User: The target is a DUF3108 domain-containing protein from Hyphomonadaceae.

Target sequence: MKRTLAVLFASTAMIASPAAAKNSGGAWTPEPGDVIEFDVLRKGKPFGSHSVTFGEDSNGRLTARTDVLLKAGLGPITVFKYELDATEVWQDGQLVSLNGEVNDDGKEGQVTATRAGNELDVDGTQFDGRVTASIIPSSHWNFAATKATELLSTEDGEILDVSVSEQGKEVIVAAGEEVEAARYLLDSDIDVTLWYDEAGRWLKLAFEARGQDIEYVLTKPY

Starting minibinder: GLTKEQREQLEEILKLAREFKKEVEKDLAEEGTKAQALALKRVEQLEAVILSYLKNGATQAQIDEVKDFVQLAIFLNRIHFGAKQ

Reply: All structures and effects here are computed predictions, assessed at the binding interface, rather than measurements.

User: What happens with Gln71 to Met and Phe81 to Val in the binder?

Reply: The pair is predicted to be neutral, so the start remains the reference, the best design so far. In helix 3, Gln71 only grazes target Lys43 and Gln212, and methionine finds no lasting partner. Neither side chain at loop position 81 holds a contact.

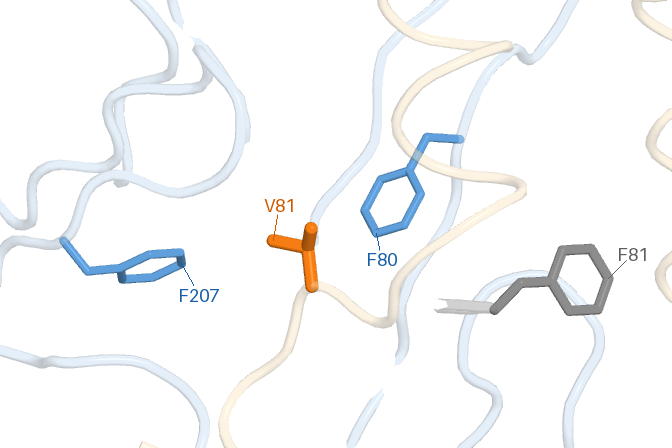
Phe81 to Val, with the old binder overlaid on the new pose: old side chain gray, new orange, and target Phe80 and Phe207 blue. Throughout, dashed lines are the polar contacts of just the one model drawn; only those that persist from model to model count as bonds in the text.

User: What about Arg42 to Asn with Ala83 to Val?

Reply: This mutant is also predicted to be neutral, and the reference stays. In helix 2, asparagine gives up arginine's salt bridge to target Asp105 but hydrogen-bonds to the backbone of target Thr78 and Val79, which may compensate. Val83, in the loop, just brushes target Glu155.

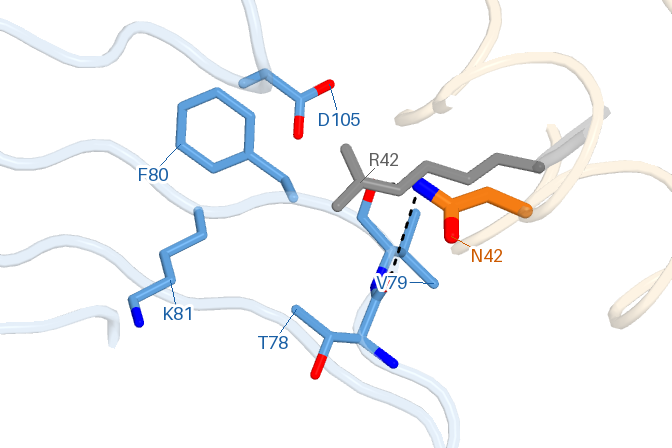
Arg42 to Asn, beside target Thr78, Val79 and Asp105.

User: And Leu76 to Gly with Lys84 to Ala?

Reply: This is expected to be a far stronger binder and becomes the reference. In helix 3, Leu76 rested on target Phe80, whereas glycine makes a backbone hydrogen bond to target Lys107. Loop residue 84 goes from skimming target Asp189 to packing against Phe207. Binder Leu72 and Phe75 now cover target Phe80. Smaller side chains may allow a closer fit, though neither substitution is tested alone.

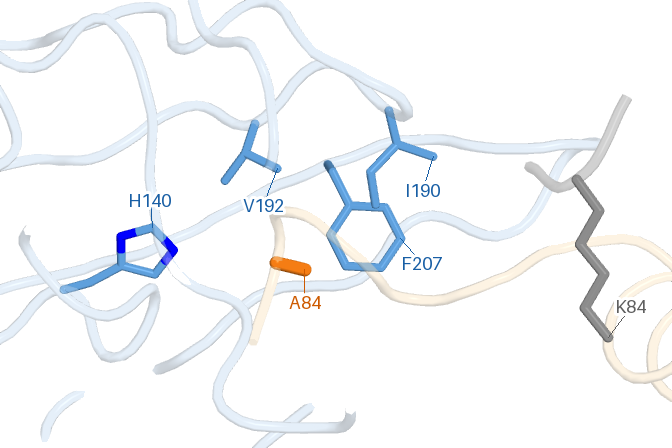
Lys84 to Ala near target Ile190 and Phe207, with the old binder overlaid on the new pose.

User: How do Phe75 to Met and Arg78 to Met fare?

Reply: They are predicted to be very harmful and are dropped. Both lie in helix 3. Met78 removes a like-charge pairing with target Arg210, but Met75 lacks the ring's contact with target Phe80. Binder Ala83 also loses backbone hydrogen bonds to target His140 and Asp189. These losses may outweigh the relieved repulsion.

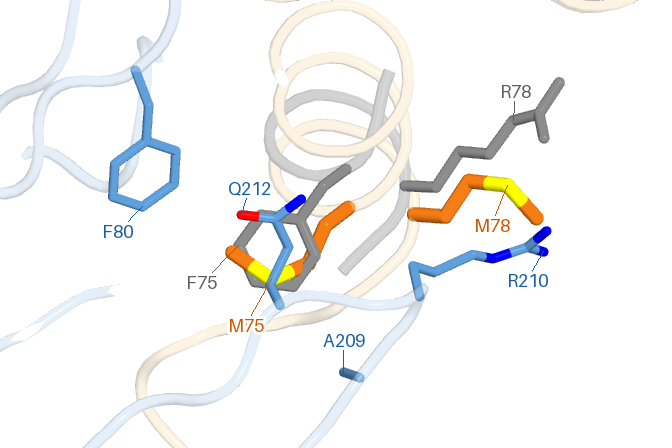
Phe75 to Met and Arg78 to Met, with target Phe80, Ala209, Arg210 and Gln212.

User: What of Leu46 to Trp with Gly76 to Glu?

Reply: A much weaker binder is expected, so the reference holds. Trp46, in helix 2, meets target Val79 as leucine did. Glu76 reaches target Phe80 and Asp105, but loses the bond to Lys107 and brings negative charge near target Asp104, a plausible penalty.

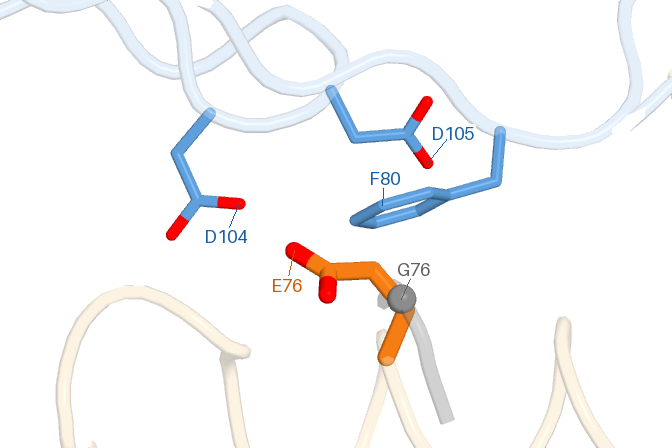
Gly76 to Glu, with target Phe80, Asp104 and Asp105.

User: And Leu46 to His with Phe81 to Glu?

Reply: The mutant is predicted to be strongly deleterious and is set aside. In the reference, Leu46 touches target Val79, and Phe81 now nestles among target Leu70, Phe80, Tyr82 and Phe207. The mutant cannot be placed reliably, so its contacts are unknown, but polar replacements probably suit these hydrophobic surfaces poorly.

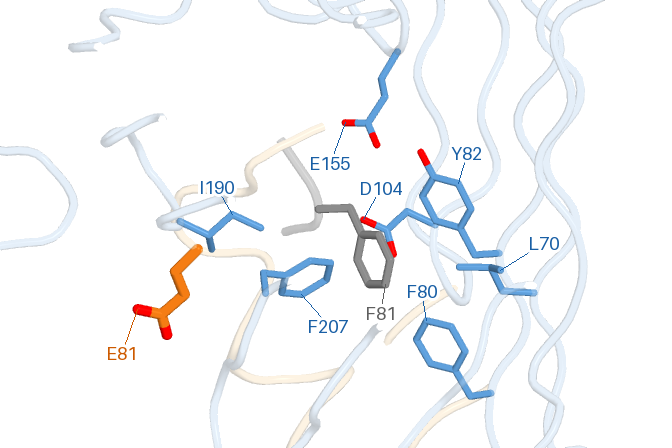
Phe81 to Glu, overlaid on the reference pose, among target Leu70, Phe80, Tyr82 and Phe207.

User: What do Gln45 to Leu and Asn77 to Tyr do?

Reply: They are predicted to be very harmful, and neither is kept. Residue 45 in helix 2 still meets target Ile77, and residue 77 in helix 3 still only grazes target Asp105, which explains little. However, the binder shifts, separating its Phe75 from target Phe80 and its Ile79 from target Ala209.

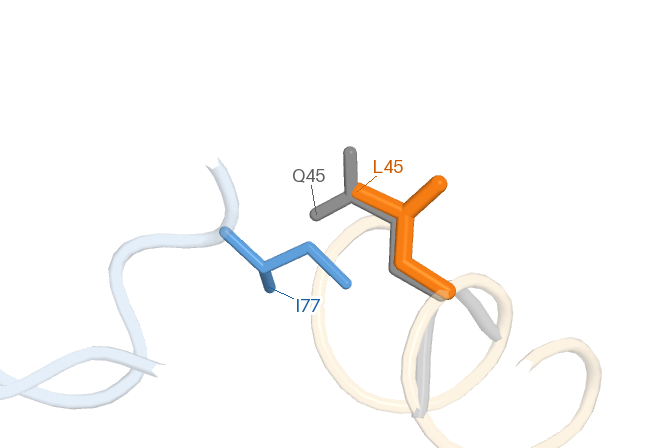
Gln45 to Leu, beside target Ile77.

User: How about Val66 to Phe with His80 to Lys?

Reply: This is expected to be a far weaker binder, leaving the reference unchanged. Phe66, in helix 3, engages target Leu74 more fully than valine. Loop residue 80 trades hydrogen bonds to target Glu155 and Asp156 for a salt bridge to Glu158. Meanwhile binder Phe75 loses target Phe80, Ala209 and Gln212, which may be the greater cost.

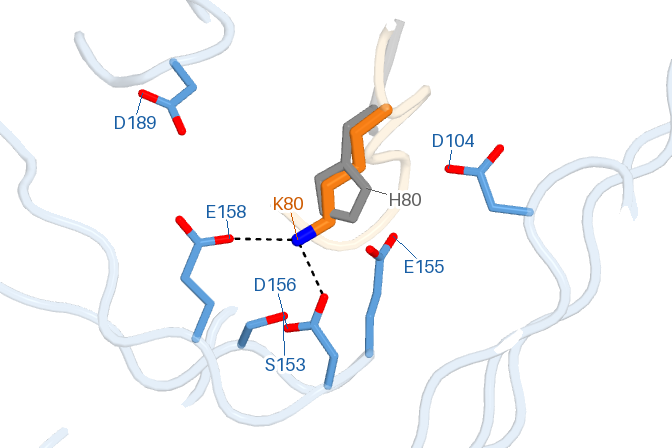
His80 to Lys, with target Glu155, Asp156 and Glu158.

User: And Lys34 to Asn with His80 to Gly?

Reply: The pair is predicted to be beneficial and joins the reference. Residue 34 in helix 2 gives up a salt bridge to target Glu108, and Gly80 loses histidine's hydrogen bonds. In return, the backbones of binder Phe81 and Gly82 bond to target Asp104, and Phe81 reaches target Ile214. Glycine's flexibility may let the loop settle, although its share is not isolated.

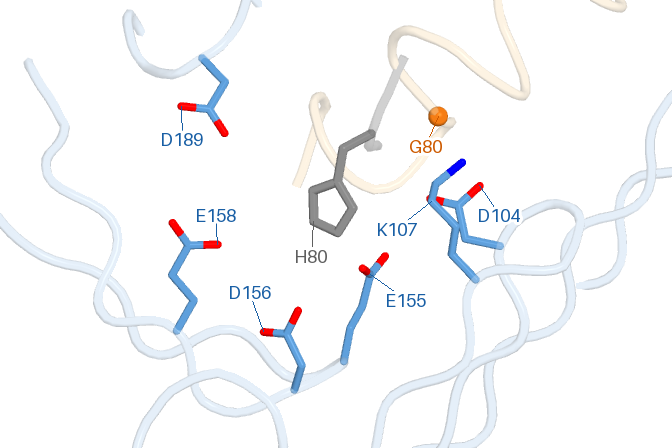
His80 to Gly, with target Asp104, Lys107, Glu155 and Asp156.

User: What about Phe69 to Met with Asn77 to Tyr?

Reply: Together they are predicted to be helpful, and both are carried forward. In helix 3, Met69 keeps target Gly73 and Val79 but releases Ala72 and Leu74, while binder Val66 closes onto that leucine. Tyr77, like asparagine, only brushes target Asp105 and Lys107. The contacts do not clearly explain the gain. Tyrosine's acceptance here hints that Gln45 to Leu caused the earlier setback, though the backgrounds differ.

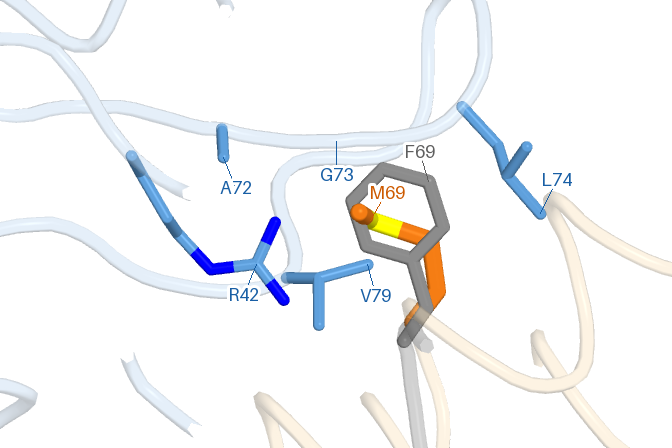
Phe69 to Met, with target Ala72, Gly73, Leu74 and Val79.

User: How do Met69 to Trp and Ala84 to Leu compare?

Reply: They are predicted to be highly deleterious and are discarded. Trp69 regains target Ala72 and Leu74. Leu84 keeps target Phe207, exchanges Ile190 for Ile214 and bonds through its backbone to His140. Yet binder Leu46, Val66 and Phe81 lose target Val79, Leu74 and Tyr82, respectively, suggesting that the new shapes disturb neighbouring packing.

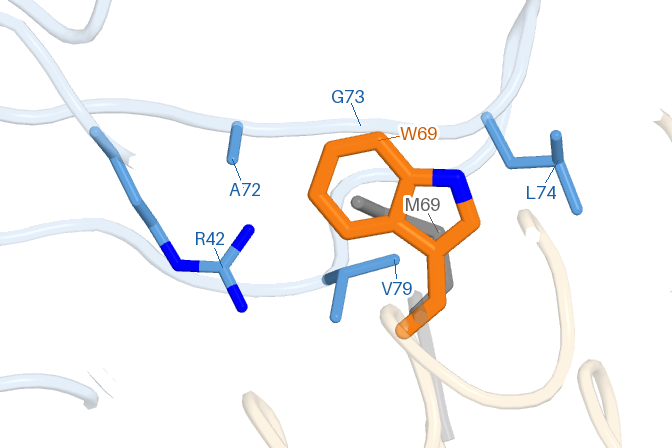
Met69 to Trp, with target Ala72, Gly73, Leu74 and Val79.

User: And Glu65 to Ala with Ala84 to Arg?

Reply: These are predicted to be harmless, without displacing the reference. Ala65, in helix 3, loses most of its contact with target Leu74. Arg84 keeps target Phe207, adding a salt bridge to Glu155 and a backbone bond to His140. Position 84 can therefore hold a long side chain, so size alone cannot explain the lysine and leucine results.

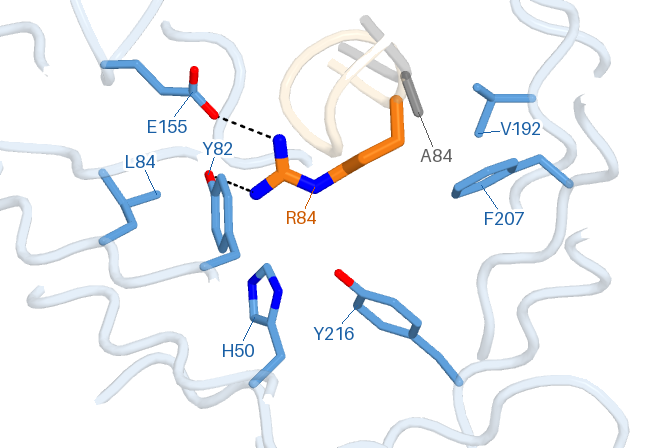
Ala84 to Arg, with target Tyr82, Glu155 and Phe207.

User: What happens with Gln71 to Asn and Ile79 to Met?

Reply: The effect is predicted to be neutral, so the reference stands. Residue 71 stays peripheral, near target Gln212. Residue 79, in helix 3, moves from target Arg210 to Ile190 and Ala209, apparently an even exchange.

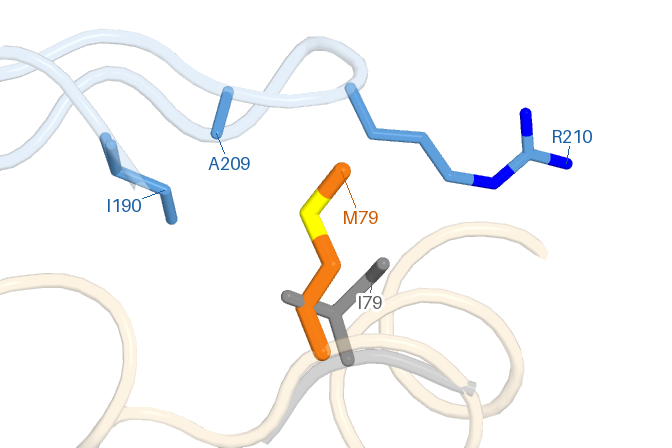
Ile79 to Met, with target Ile190, Ala209 and Arg210.

User: What of Arg42 to Lys with Ala73 to Leu?

Reply: This mutant is expected to bind about as well as the reference and is not adopted. Lysine loses target Thr78 but preserves the salt bridge to Asp105 and the bond to Val79's backbone, which may suffice. Residue 73, in helix 3, only skims target Val79 either way.

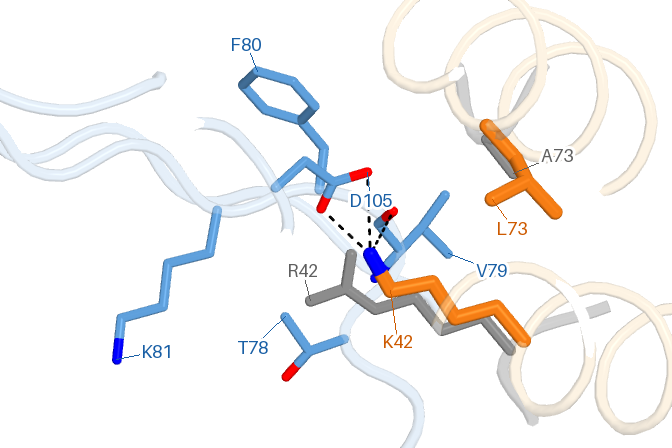
Arg42 to Lys and Ala73 to Leu, with target Thr78, Val79 and Asp105.

User: And Tyr77 to Ile with Gln85 to Ile?

Reply: The pair is predicted to be very harmful and is not kept. Residue 77 remains marginal, while terminal residue 85 leaves target Leu160 for Val68 and Tyr82. That move may pull the loop out of place: binder Phe81 loses target Asp104 and Ile214, and binder Gly76 loses its bond to target Lys107.

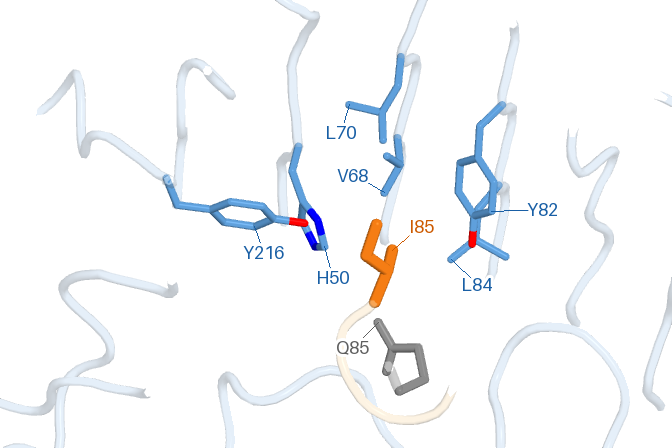
Gln85 to Ile near target Val68 and Tyr82, with the old binder overlaid on the new pose.

User: Which design is best overall, and what does this target want?

Reply: The best combines Lys34 to Asn, Phe69 to Met, Leu76 to Gly, Asn77 to Tyr, His80 to Gly and Lys84 to Ala. It is expected to be a far stronger binder than the start.

Its sequence: GLTKEQREQLEEILKLAREFKKEVEKDLAEEGTNAQALALKRVEQLEAVILSYLKNGATQAQIDEVKDMVQLAIFGYRIGFGAAQ

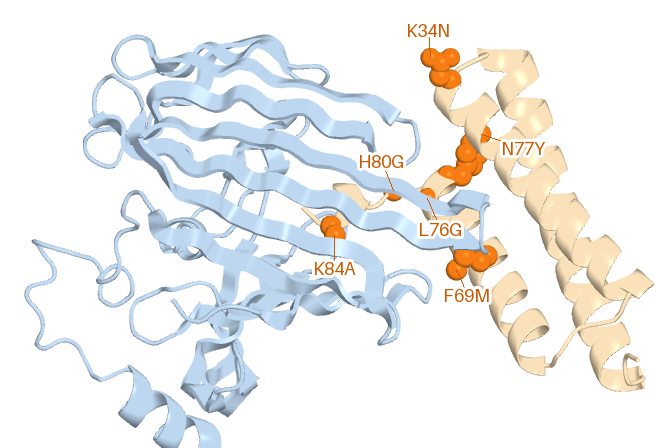
The final complex, with the target pale blue, the binder pale orange and side chains that differ from the start as orange spheres.

The predictions favor hydrophobic side chains at binder positions 46, 66, 69 and 72, covering target Leu74, Val79 and Phe80. Alongside them, binder Asp68 pairs with target Arg42 and Lys43, and binder position 42 donates hydrogen bonds to the target backbone, whether as arginine, lysine or asparagine.

They also favor glycine at binder positions 76 and 80, with backbone bonds from the binder to target Lys107, Asp104 and Ile190. In that arrangement, binder Phe81 sits among target Phe47, Leu70, Tyr82, Phe207 and Ile214, and alanine or arginine at 84 meets target Phe207.

Paired substitutions leave individual blame uncertain, but the predictions argue against acidic residues at binder positions 76 and 81, bulkier rings at 66 and 69, isoleucine at 85, and replacing Phe75 with methionine or Gln45 with leucine.